Side-chain chemistry of a minibinder for a putative nickel-responsive regulator

An exposed β-sheet poses a mixed chemical problem: a partner must cover its hydrophobic side chains without stranding the hydroxyls, carboxylates and backbone groups that would otherwise bond to water. The target here, a putative nickel-responsive regulator from Halobacteria, presented such a surface to an 88-residue minibinder.

The target sequence was: MSVVSISMPEALVEHIDEFADKHGYSGRSEVVREGARTLLEEFQGGAVDGQKHMCTVTVVFEYCQPAVQQRLTGVRHEYDTIVSATTHAHVQDQYCMELYVLEGTTEALSGFINTVRAVPNVRVVDYSIASLGEDTVHKHIRISVLPNRCERRS

The starting binder was: GYRIDIVLHLGTGRVRIRAFRVSPDGRSERFLETRYFDNLEELARRLSPTRRGMYVVRAVKQFHRSLKELGFDPDRDYPFEFHLPDRN

Backbone model:
């Protein structure tokens, strides 16, 4: 077992500690290990090598954010081989909402999601992953993601 | 490619879809069809058998879910464009 040090926002550490106490975990480290295992299994479990998956990602950002638009355009170009469909909507003149339909390997899909999540002032509202080519019941994956959002006064 | 104009009523899940064939340069379009769906379950049932229909169904469902999560007014229609390239 190796020992590692990880820097985290203090609010996140507090939430992890509360979660550990509430759910009977022995401490912070156990929660983090289990969370990491769960995340890794989500992208590895159930996949057959070489199998394609479909992912739908919705992002929202405030209107008049040209730097966000430029960065998202760059992400779409970087991942253009997996982007099967896109949409763009202006909602109530306050927000831009974009939805991406992607097809690709688990690695490519997670790469896209993580790259978009790192864009400042973008909120990933939801995403889901499903296997292609089979009539199996798909597990819908919902992630409550801490938002990358614009401050209200900006 | 194709342009799909979708109007979604958030509260009921009623959907109108207009599909257009778009020329390669994007300067001309040909109307293909209009379809109406009373709710998202009907949309899913009628479109899911084809790959392109599956893309539309998943997009509409996720758009609907996202609008609800963000707290938009359920008594309104919400339009959006959905673009499909010529592959598949």
């Amino acid at each position: 077992m190796s020992v590692v040090s990880i820097s985290m926002p203090e609010a996140l550490v507090e939430h992890i500690d509360e979660f550990a106490d509430k759910h009977g975990y022995s401490g912070r480290s156990e929660v983090v290990r289990e969370g990491a295992r769960t995340l890794l299994e989500e992208f590895q479990g159930g996949a057959v090598d070489g199998q394609k998956h479909m992912c739908t990602v919705t992002v929202v950002f405030e209107y008049c954010q040209p730097a966000v638009q430029q960065r998202l355009t760059g992400v779409r170009h970087e991942y253009d081989t997996i982007v099967s469909a896109t949409t763009h909507a202006h909602v109530q003149d306050q927000y831009c909402m974009e939805l991406y339909v992607l097809e690709g390997t688990t690695e490519a899909l997670s790469g896209f999601i993580n790259t978009v999540r790192a864009v400042p002032n973008v909120r990933v509202v939801d995403y889901s992953i499903a296997s292609l080519g089979e009539d199996t019941v798909h597990k819908h994956i919902r992630i409550s993601v801490l938002p990358n959002r614009c401050e209200r006064r900006s | 490619g194709y342009r799909i104009d979708i109007v979604l009523h958030l509260g009921t899940g009623r959907v109108r879809i207009r599909a257009f064939r778009v020329s390669p340069d994007g300067r001309s379009e040909r109307f293909l069809e209009t379809r109406y769906f009373d709710n998202l379950e009907e949309l899913a049932r009628r479109l899911s058998p084809t790959r392109r229909g599956m893309y539309v169904v998943r997009a509409v469902k996720q758009f609907h879910r996202s609008l609800k999560e963000l707290g938009f007014d359920p008594d309104r229609d919400y339009p959006f464009e959905f673009h499909l390239p010529d592959r598949n």

Every structure and every change in binding came from computation, and none from measurement. At the start, the binder's second helix lay across the target's sheet, and its fourth strand ran alongside a target strand. Each round tested substitutions in the parent sequence, meaning the best design up to that point.

Round 1 combined E42D, R58G and H83S, with essentially no predicted effect on binding. Residue 42 had no stable target contact in either form. In the second helix, glycine gave up the arginine's packing against target M54 and hydrogen bond to target S128, while strand residue 83 lost its backbone bond to target T86. The contacts did not explain why these losses were tolerated, and the parent sequence stayed.

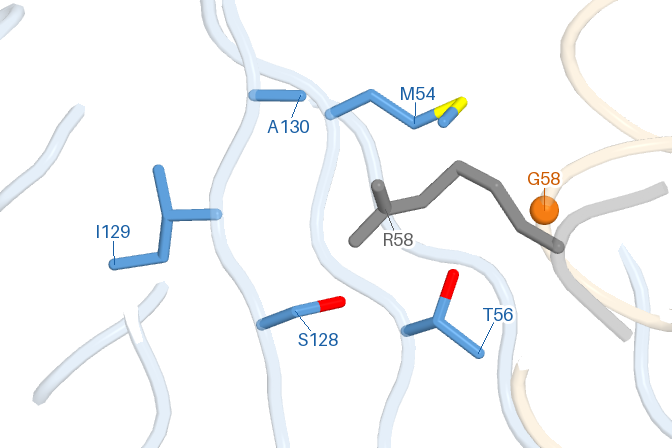
R58G near target M54, T56 and S128, with the old side chain gray, the new one orange and target residues blue. Dashes in these pictures mark polar contacts in a single prediction; the description keeps to bonds found in a majority of the models.

In round 2, the D73G, E81R and L84F variant showed about the same predicted binding. The binder shifted, but loop residue 73 and strand residues 81 and 84 only grazed the target before and after, which may explain the indifference. None was kept.

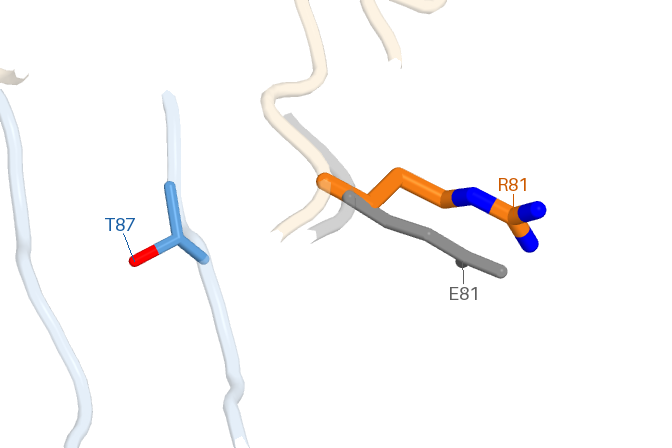
E81R beside target T87.

In round 3, predicted affinity after Q62Y was reduced. From the second helix, the glutamine had hydrogen-bonded to target T58 and to the backbone of target T56 and D126. The variant could not be placed reliably, but a bulky phenol seemed a poor replacement for an amide able to donate and accept hydrogen bonds close to the sheet.

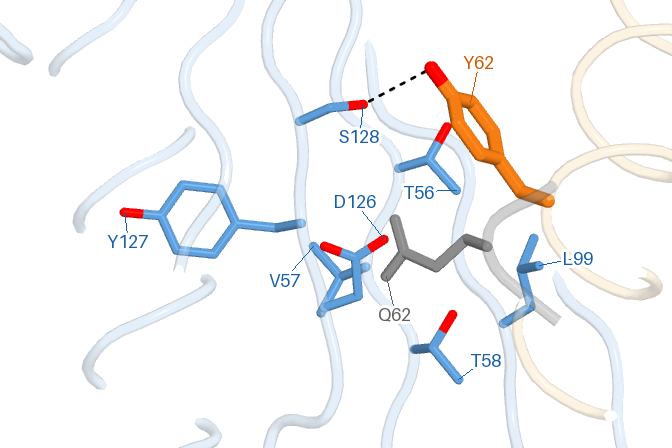
Q62Y among target T56, T58, L99 and D126.

When R58A, R65Q and F80A were modeled in round 4, the complex was stabilized. Binder A58 still touched target M54 but lacked the hydrogen bond to target S128, Q65 lost the salt bridge to target D126, and A80 only skimmed target T87. The binder shifted, bringing its L84 against target A85. Smaller side chains may have allowed a better seating, though no single substitution could be credited. All three entered the parent sequence.

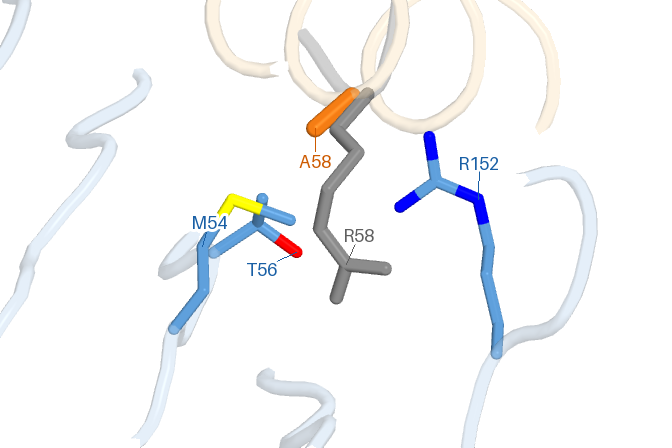
R58A near target M54 and T56, with the old binder laid onto the new pose.

With R51Q, K61I and F82Y in place in round 5, the binder was predicted to fall far short of the parent sequence. Binder R51 had paired with target E103 and F82 had rested on target T87, while K61 had no steady partner. No dependable arrangement emerged, so the lost charge and the added hydroxyl remained only suspects.

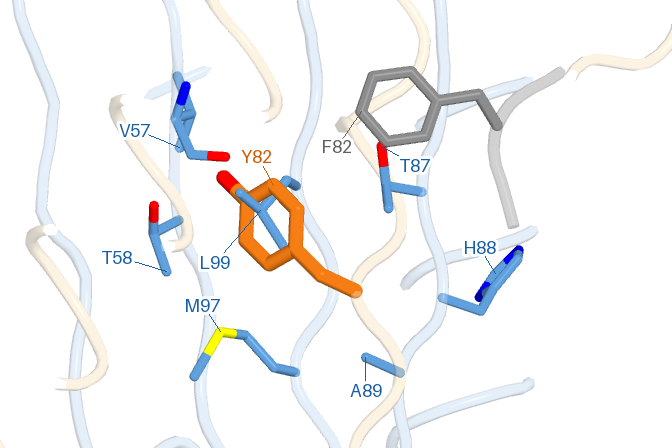
F82Y near target T87, A89 and L99, with the variant laid onto the earlier design's pose.

In round 6, L47N was predicted to be unfavorable. This first-helix leucine had no lasting target contact, yet the variant's placement became uncertain. The interface offered no explanation, although asparagine might have disturbed the binder's own helix.

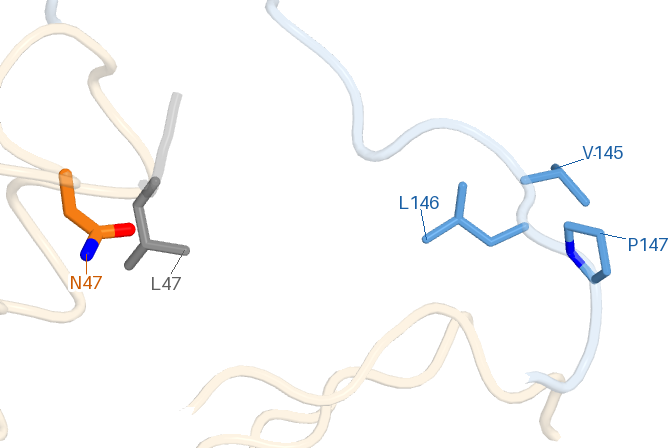
L47N with target V145, L146 and P147.

In round 7, the Q65R, E69L and L84I variant showed better predicted binding. The restored arginine regained its salt bridge to target D126. One helical turn away, a glutamate that had sat near that same negative charge became a leucine that packed against the aspartate. Strand residue 84 loosened from target A85 as the binder shifted. Better charge matching was a plausible cause, though not isolated, and all three substitutions were carried forward.

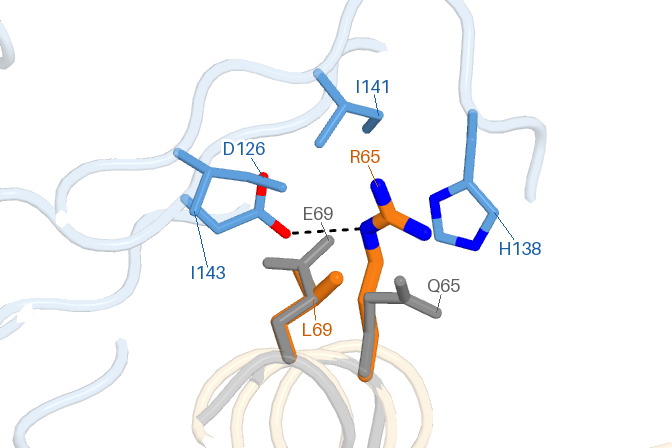
E69L and Q65R around target D126, with the old binder laid onto the new pose.

In round 8, computed affinity after R65Y, E81S and I84T was sharply reduced. Tyrosine touched target D126 but could not form a salt bridge, and binder residue 81 lost the backbone hydrogen bond it had by then made with target H88. New packing between binder T84 and target A85 apparently did not compensate.

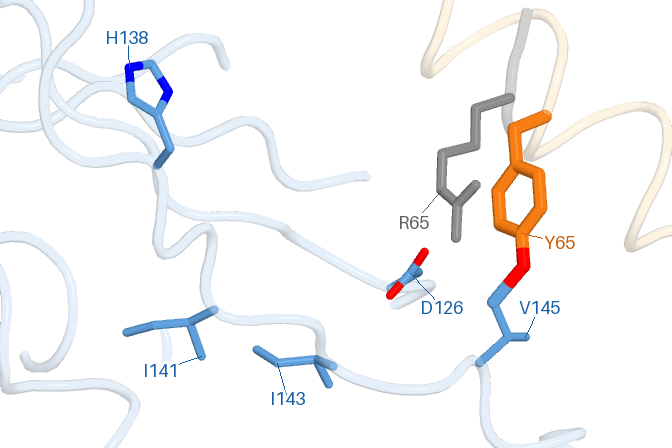
R65Y beside target D126.

When K61S, R65I and L70V were modeled in round 9, the complex was strongly destabilized. These helix substitutions removed the charge facing target D126 and shortened the leucine that had reached target V125, while K61 had no regular contact to lose. Without a trustworthy structure, the blame could not be divided.

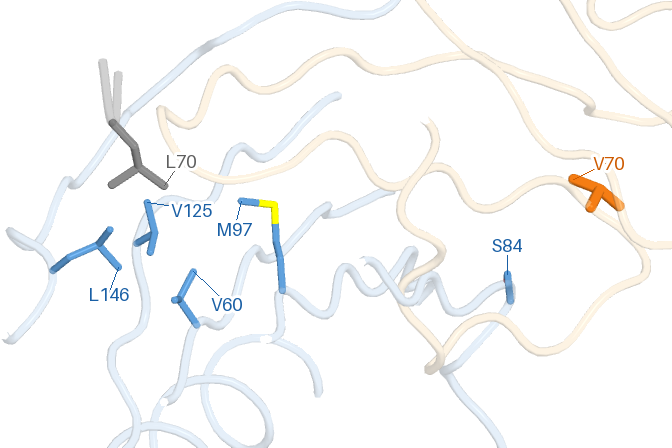
L70V near target V60, M97 and V125, with the variant laid onto the earlier design's pose.

With A58I, K61Y and L70I in place in round 10, the modeled binder appeared to underperform the parent sequence. Residue 58 traded target V101 for target M54, and Y61 reached target V145, but I70 lost the packing against target V125. That loss, or the cost of β-branched side chains in a helix, may have outweighed the added contact.

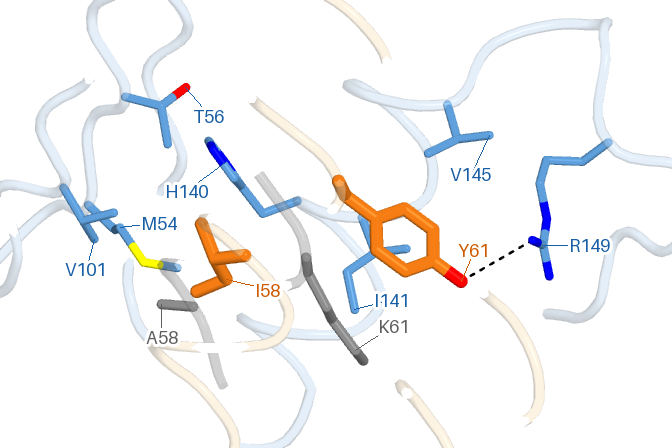
A58I and K61Y with target M54, V101 and V145.

In round 11, S66T alone was computed to be unfavorable. Threonine still lay against target T58 and M97, but the serine's hydrogen bond to T58 disappeared. The extra methyl group probably kept the hydroxyl from lining up in the space between helix and sheet.

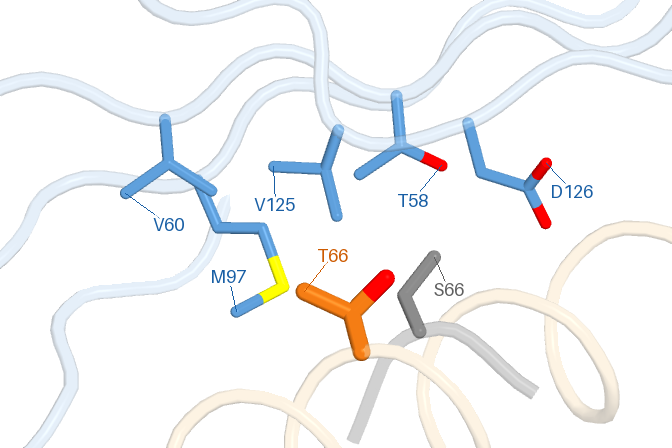
S66T beside target T58 and M97.

In round 12, the H83P variant showed much poorer predicted binding. The histidine had joined the binder's fourth strand to target T86 through a backbone hydrogen bond. Proline lacks an amide hydrogen and distorts strands, so it probably broke that pairing, although the model gave no firm geometry.

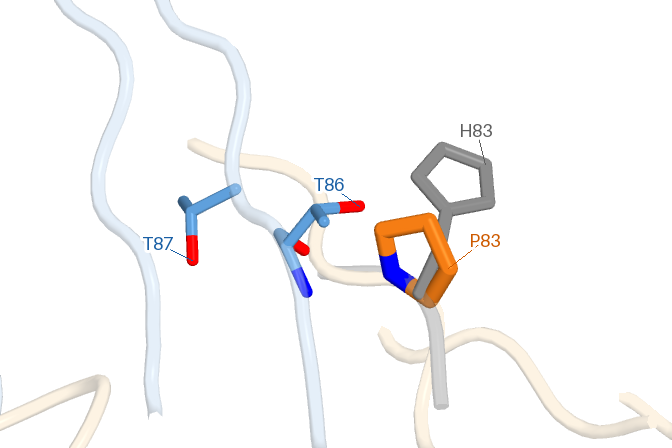
H83P beside target T86 and T87, with the variant laid onto the earlier design's pose.

In round 13, expected affinity after R51E, A58L and F82N was greatly reduced. The original residues had met target E103, V101 and T87, respectively. The variant found no convincing placement. Charge repulsion at 51, crowding at 58 and lost hydrophobic packing at 82 were all possible reasons.

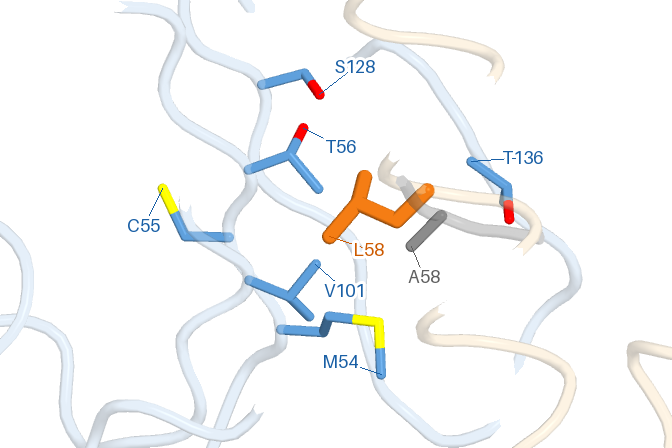
A58L near target M54 and V101, with the variant laid onto the earlier design's pose.

When Q62G, R65W and L67W were modeled in round 14, the complex was severely destabilized. The helix lost both the amide that bonded to target T56 and T58 and the charge that paired with target D126. It also gained a large ring where leucine had just brushed target M97. Any of these could have contributed, and the new contacts could not be defined.

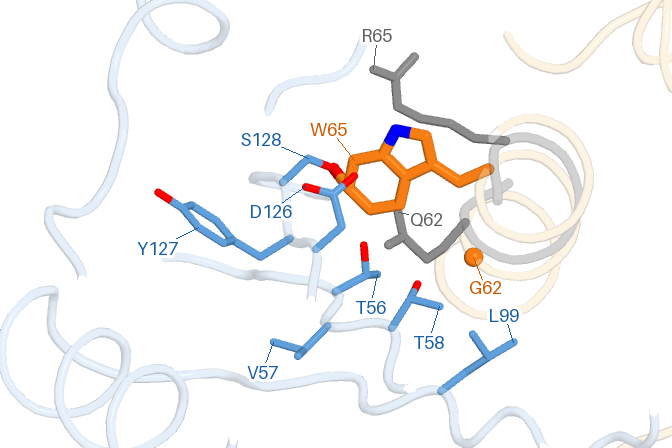
Q62G and R65W with target T56, T58 and D126.

With F63I, P79D and E81D in place in round 15, the binder was predicted to trail the parent sequence badly. Binder F63 had covered target A89, M97 and L99, P79 had grazed target A89, and E81 had bonded to the backbone of target H88. The resulting structure was uncertain, but removing the ring and adding aspartates, which are poor strand formers, could have weakened both helix and strand contacts.

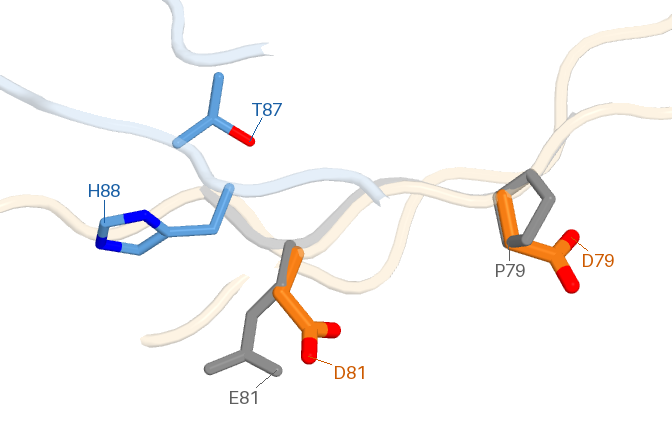
E81D and P79D near target T87 and H88, with the variant laid onto the earlier design's pose.

In round 16, F82M was predicted to be strongly favorable, and it was kept. Both side chains packed against target T87, so the contacts alone did not explain the gain. Flexible methionine may have fitted this part of the sheet better than a rigid ring while remaining hydrophobic.

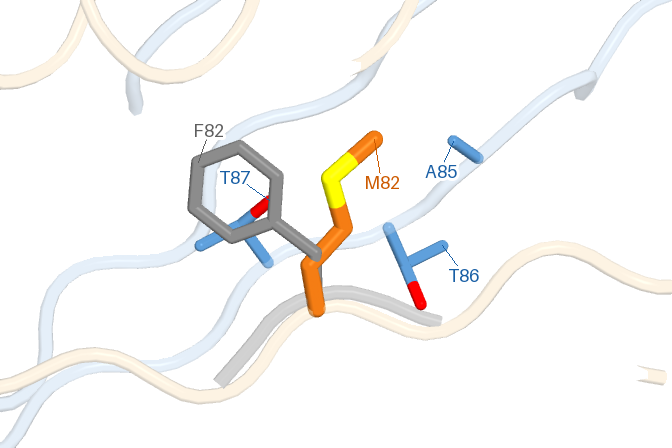
F82M beside target A85, T86 and T87.

That variant was the best of the series, with far better predicted binding than the start. It carried R58A, E69L, F80A, F82M and L84I, and position 65 had returned to arginine.

Its sequence was: GYRIDIVLHLGTGRVRIRAFRVSPDGRSERFLETRYFDNLEELARRLSPTRRGMYVVAAVKQFHRSLKLLGFDPDRDYPAEMHIPDRN

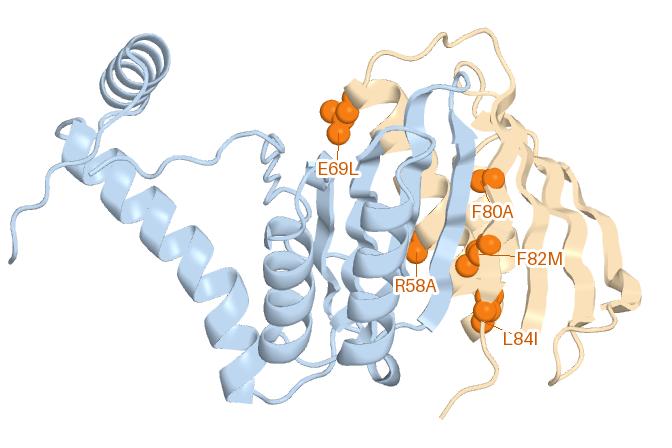
The final complex, with the target pale blue, the binder pale orange and side chains that differ from the start as orange spheres.

Overall, the predictions favored a helix with hydrophobic packing and well-placed polar groups. Binder Q62 and S66 supplied an amide and a small hydroxyl around target T58. Binder Y55 covered target V101, F63 covered target A89, M97 and L99, and L70 reached target V125, while L67, F72 and Y78 gathered around target V91. Arginines at binder positions 51, 65 and 87 answered target E103, D126 and D80, with neutral leucine at 69, although one improved variant had managed without R65.

Along the binder's strand, the predictions favored backbone pairing from positions 81 and 83 to target H88 and T86, and a flexible hydrophobic side chain at 82. Alanines at 58 and 80 were supported only as part of a combination. The clearest things to avoid were a bulky ring at 62, threonine at 66, proline at 83 and asparagine at 47. Less directly, the predictions also argued against placing acidic side chains opposite the target's own.